Biochemist: What surface does this nanobody cover on its target, ribosomal protein uL23 from Spirochaetia?

Target: MDYNDVIIRPVLSEKSTELSESAKYVFRVSLKANKHMIKKAVKEIFNVTAERVNVLIVRGKQKRVRHQYGITPAWKKAIVTLKEGEKIDLFENQ

Starting nanobody: QVQLQESGGGLVQPGGSLRLSCAASGTGASFRYAGWYRQAPGKERELVASINSKGQTYYAESVEGRFTISRDNVKNTLYLQMNSLKPEDTAMYYCRDYITGSWGQGTQVTVSS

Structural biologist: It spans the N-terminal stretch, the end of a helix and a loop near the C-terminus, where acidic and hydrophobic residues mingle. All structures and outcomes here are computed, with no experimental check. Numbering is sequential rather than by an antibody scheme, and each variant is compared with the baseline, the best design so far.

Biochemist: In CDR3, Y98 rests against target I45. What does Y98N do?

Structural biologist: Predicted binding is weaker, and the nanobody's placement becomes uncertain. Asparagine is probably too small and polar to cover isoleucine.

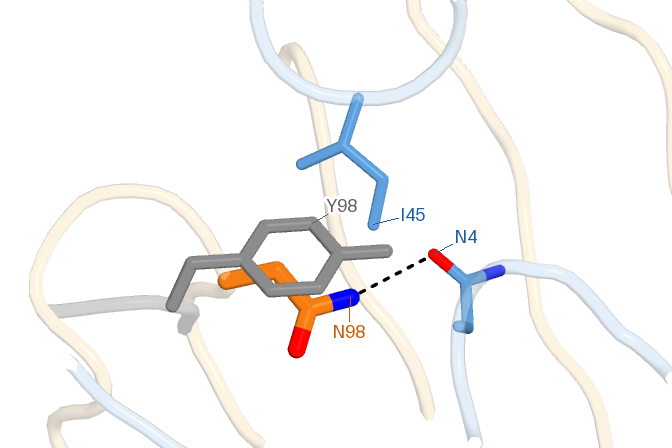
Y98N near target N4 and I45, with the old side chain gray, the new one orange and target residues blue. Only one of the repeated predictions is pictured each time, with dashes for its possible hydrogen bonds; the text follows the consensus of the predictions, so the two can differ.

Biochemist: And I99N with G101A? In CDR3, I99 lies against target L90, while G101 grazes target I8 and R9.

Structural biologist: The pair scores below the baseline, with no reliable pose. Losing a hydrophobic contact could explain it, but the two effects cannot be separated.

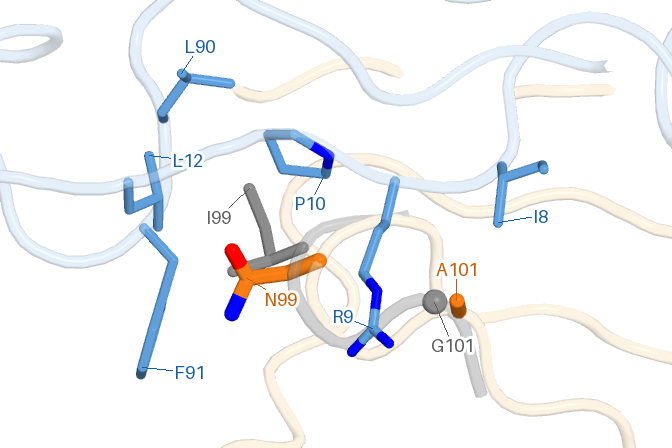
I99N and G101A with target I8, R9, L90 and nearby residues.

Biochemist: N52 in CDR2 hydrogen-bonds to the backbone of target F46. How does N52L fare?

Structural biologist: It is predicted to be neutral, so the baseline stays. Leucine packs against target F46 and N47, and contacts appear with target D89 and N4. However, binder S50, Q56 and Y58 lose contacts with target E44 and N47, so gains and losses may cancel.

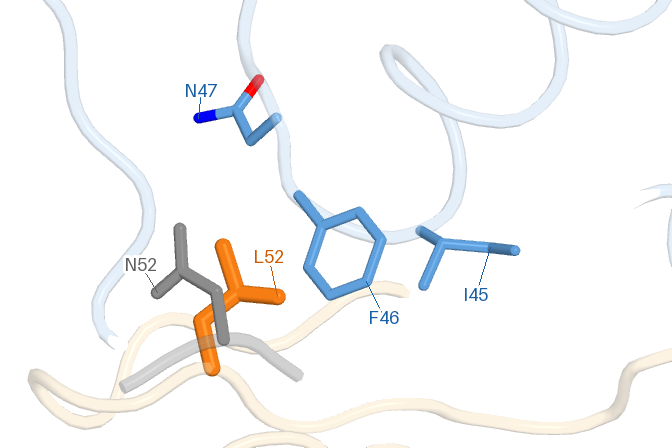
N52L beside target I45, F46 and N47.

Biochemist: Y33 in CDR1 touches target F46, I88 and D89, and hydrogen-bonds to the D89 backbone. What about Y33S?

Structural biologist: This variant is predicted to bind worse and has no dependable placement. Serine probably reaches neither the hydrophobic patch nor that backbone.

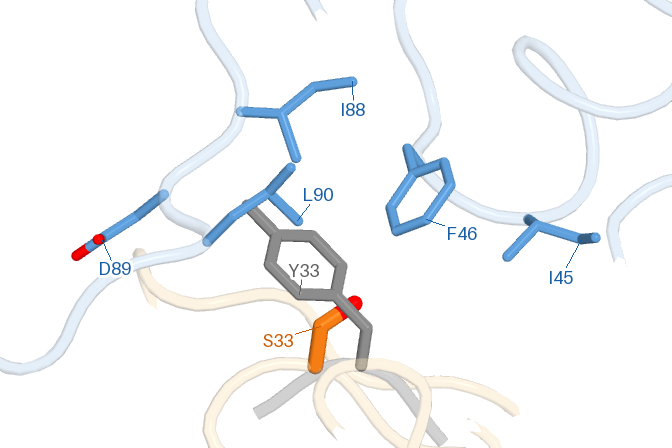
Y33S facing target F46, I88 and D89.

Biochemist: Its neighbor R32 makes a salt bridge with target D89 and a hydrogen bond to the L90 backbone. What follows from R32D?

Structural biologist: The mutation is predicted to be harmful. No clear pose emerges, plausibly because attraction to target D89 becomes repulsion.

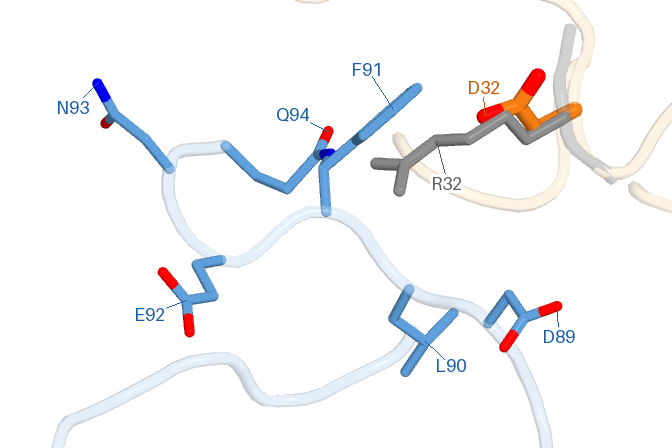
R32D alongside the target segment from D89 to Q94.

Biochemist: Take S53H with Y98E. S53 in CDR2 only brushes target D89, and Y98 covers target I45.

Structural biologist: Predicted binding weakens, leaving the arrangement unresolved. A charge beside target I45 seems unfavorable, though the histidine could also contribute.

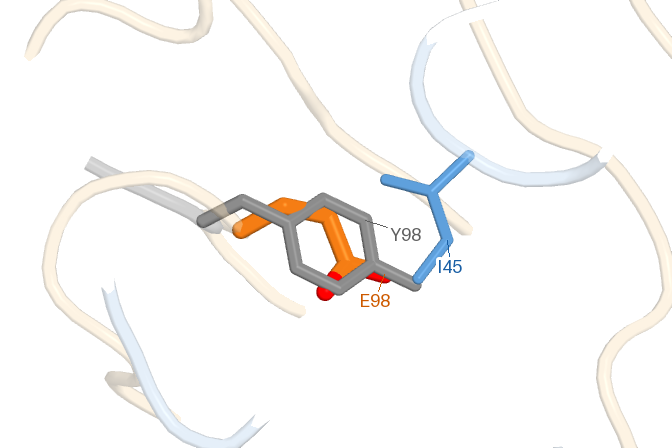
Y98E near target I45, with the variant laid onto the earlier design's pose.

Biochemist: R96 in CDR3 lies against target I8 and hydrogen-bonds to the backbone of I7 and I8. What happens with R96I?

Structural biologist: It scores below the baseline, without a trustworthy pose. Isoleucine's side chain cannot donate hydrogen bonds, which that backbone likely needs.

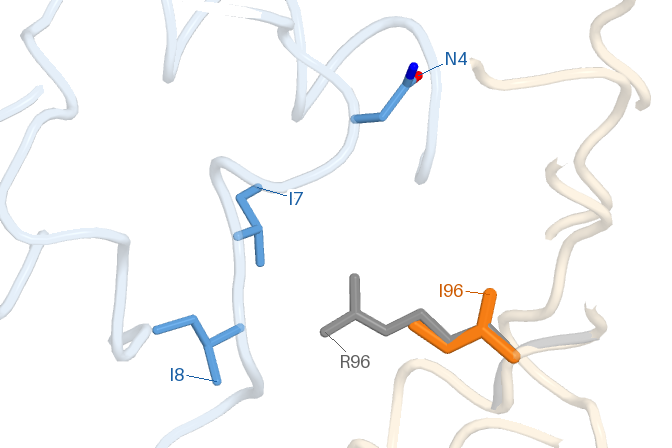
R96I near target N4, I7 and I8, with the variant laid onto the earlier design's pose.

Biochemist: What about G101D alone, where glycine skims target I8 and R9?

Structural biologist: It is predicted to be deleterious, and the docking is uncertain. The contacts don't explain why, though the loop may need glycine's small size or flexibility.

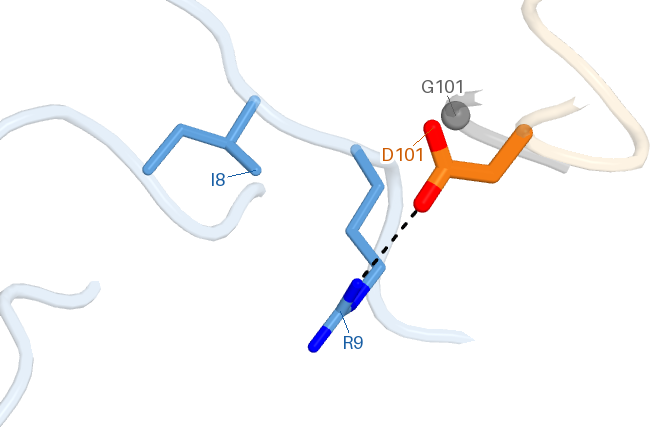
G101D beside target I8 and R9.

Biochemist: How does R96K compare, given arginine's hold on target I7 and I8?

Structural biologist: Predicted binding is stronger, and this becomes the baseline. Lysine gives up the packing against target I8 but keeps the backbone hydrogen bonds and adds a salt bridge with target D5. Its compact charged tip apparently serves both the backbone and the acid.

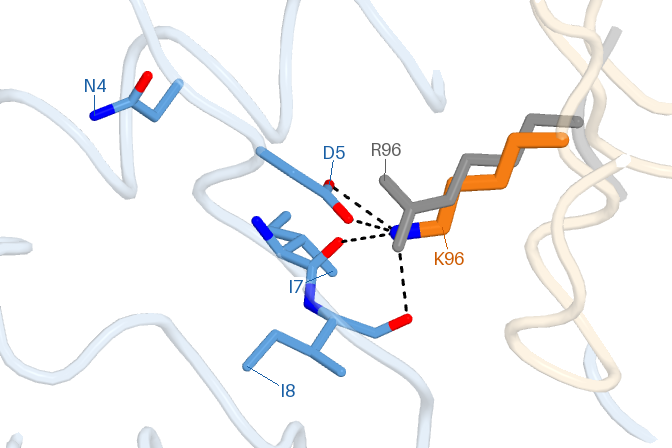
R96K with target N4, D5, I7 and I8.

Biochemist: With K96 in place, what does Y98W do to the ring over target I45?

Structural biologist: The variant scores far below the baseline and finds no convincing pose. Tryptophan may be too bulky here, so aromatic character alone seems insufficient.

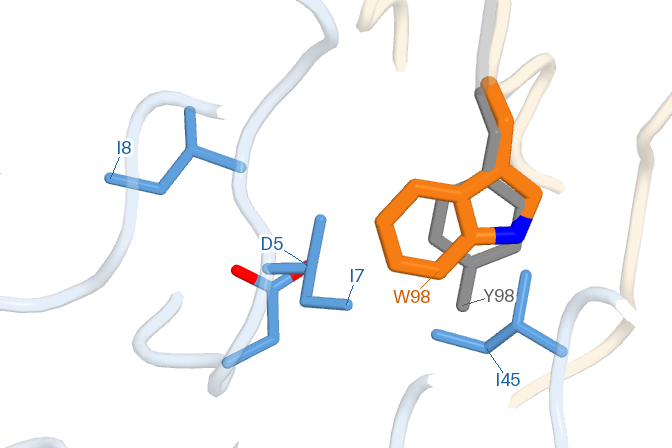
Y98W among target D5, I7, I8 and I45.

Biochemist: S53E comes with G101H. The old residues sit at the fringe, by target D89 and by target I8 and R9, respectively.

Structural biologist: Predicted binding is much weaker, with the placement in doubt. Glutamate might repel target D89, or histidine might crowd CDR3, but neither is isolated.

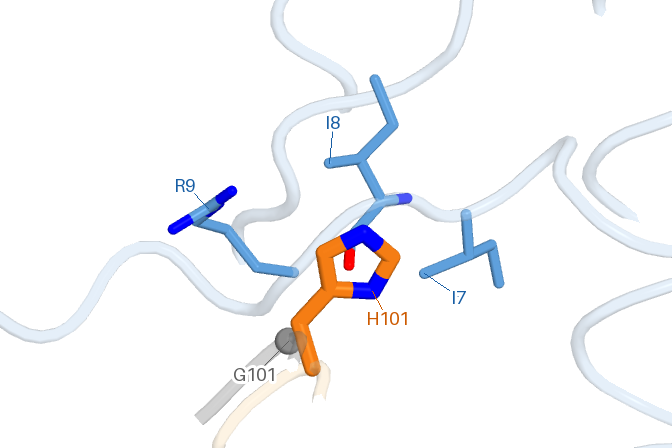
G101H near target I7, I8 and R9.

Biochemist: R32 now bonds to the backbone of target D89 and L90, besides its salt bridge. What about R32E?

Structural biologist: It is predicted to bind worse. Glutamate hydrogen-bonds to target N93 instead, which apparently cannot replace arginine's interactions. Like aspartate, it brings negative charge to an acidic loop.

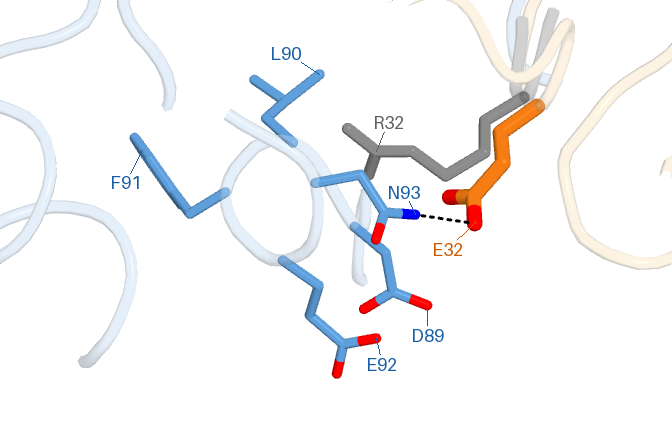
R32E alongside the target segment from D89 to N93.

Biochemist: And Y33H, replacing the tyrosine that touches target F46, I88 and D89?

Structural biologist: It scores far above the baseline and is carried forward with K96. Histidine keeps the packing on target F46 and the hydrogen bond to the D89 backbone. Packing against I88 and D89 disappears, as does binder R32's bond to the target L90 backbone, so the contacts don't explain the gain. Perhaps a smaller ring fits more easily while retaining the reach that serine lacks.

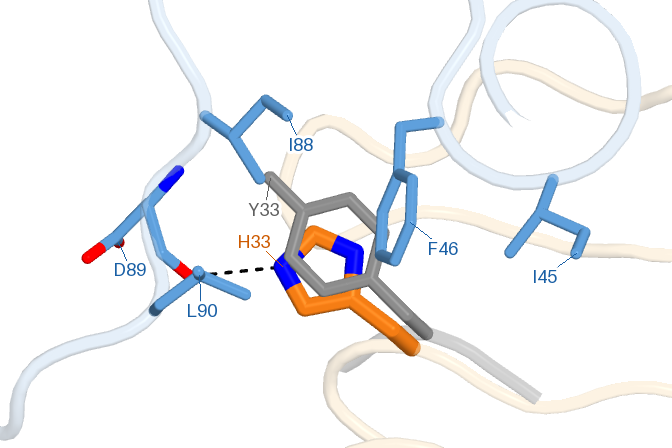
Y33H facing target F46, I88 and D89.

Biochemist: Binder N52 now packs against target F46 as well as bonding to its backbone. What does N52D do?

Structural biologist: It is predicted to be strongly deleterious, with no settled pose. Aspartate loses the amide donor and adds a charge. Since leucine is tolerated in the starting design, the charge is the likelier problem.

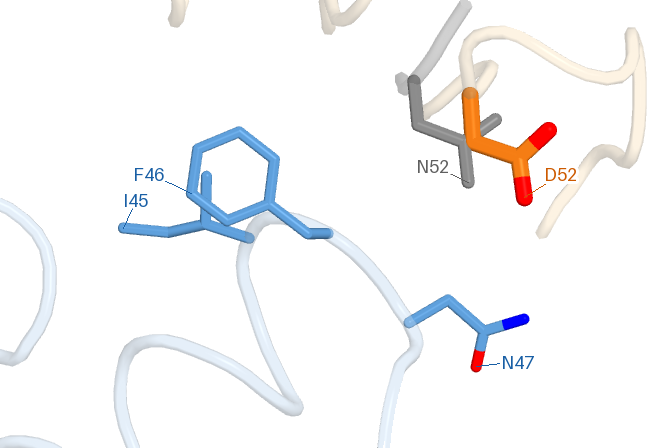
N52D beside target I45, F46 and N47.

Biochemist: Consider S53G with I99P, changing the light touch on target D89 and the packing on target L90.

Structural biologist: Together they are predicted to bind far worse, and the pose is unreliable. Proline could distort CDR3 and glycine could loosen CDR2, so the cause is ambiguous.

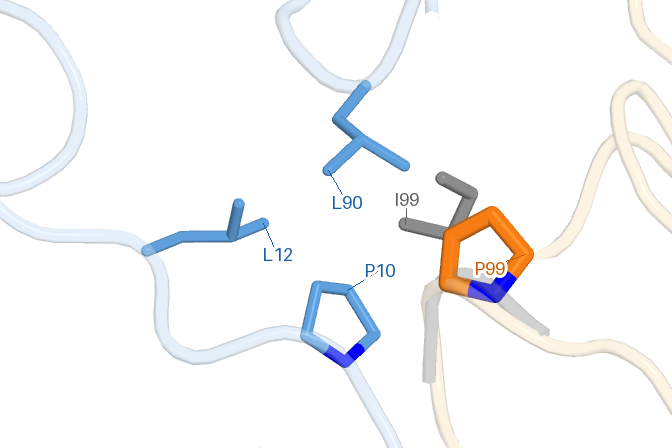
I99P near target P10, L12 and L90, with the variant laid onto the earlier design's pose.

Biochemist: What about Y58F with Y98F? Y58 in CDR2 packs against and hydrogen-bonds to target E44, while Y98 now touches target I45 and F46.

Structural biologist: The pair is predicted to be beneficial and is kept. F58 still lies against target E44 without the hydrogen bond, F98 contacts just target I45, and binder E46 gains packing on target N4. The rings seem to matter more than their hydroxyls, though neither mutation can take the credit alone.

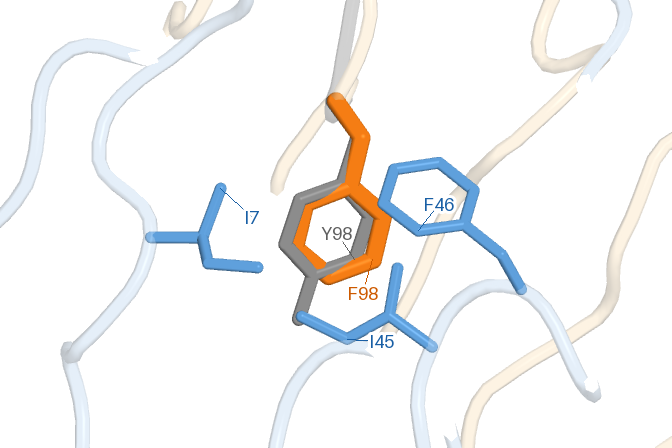
Y98F with target I7, I45 and F46.

Biochemist: Which design is best overall?

Structural biologist: The one carrying Y33H, Y58F, R96K and Y98F. It scores far above the start, with a confidently predicted interface.

Final nanobody: QVQLQESGGGLVQPGGSLRLSCAASGTGASFRHAGWYRQAPGKERELVASINSKGQTFYAESVEGRFTISRDNVKNTLYLQMNSLKPEDTAMYYCKDFITGSWGQGTQVTVSS

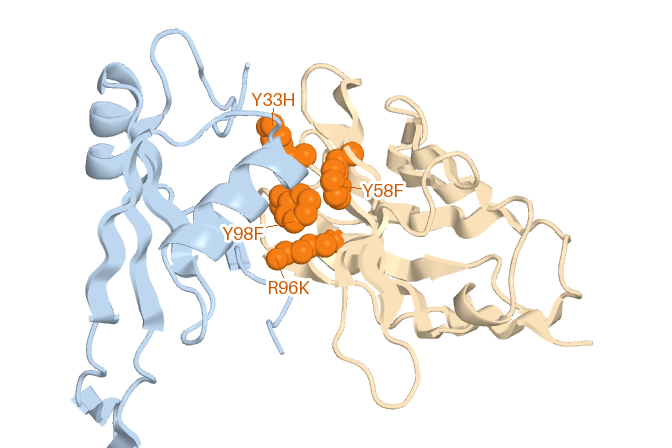
The final complex, with the target pale blue, the binder pale orange and side chains that differ from the start as orange spheres.

Biochemist: So what does this target want from a binder?

Structural biologist: The predictions favor positive charges facing its acids: arginine at binder position 32 for target D89, and lysine at 96 for target D5 and the I7 and I8 backbone. At 33 they favor histidine, a compact ring that meets target F46 and bonds to the D89 backbone. Phenylalanines at 58 and 98, judged only together, cover target E44 and I45. Position 52 suits an uncharged residue beside target F46, and isoleucine at 99 covers target L90, though it is never changed alone.

They disfavor acids at binder positions 32, 52 and 101, serine at 33, isoleucine at 96, and either a small polar residue or tryptophan at 98. Every variant that replaces binder S53 or G101 scores below its baseline, so keeping both is prudent, although most of that evidence comes from paired mutations.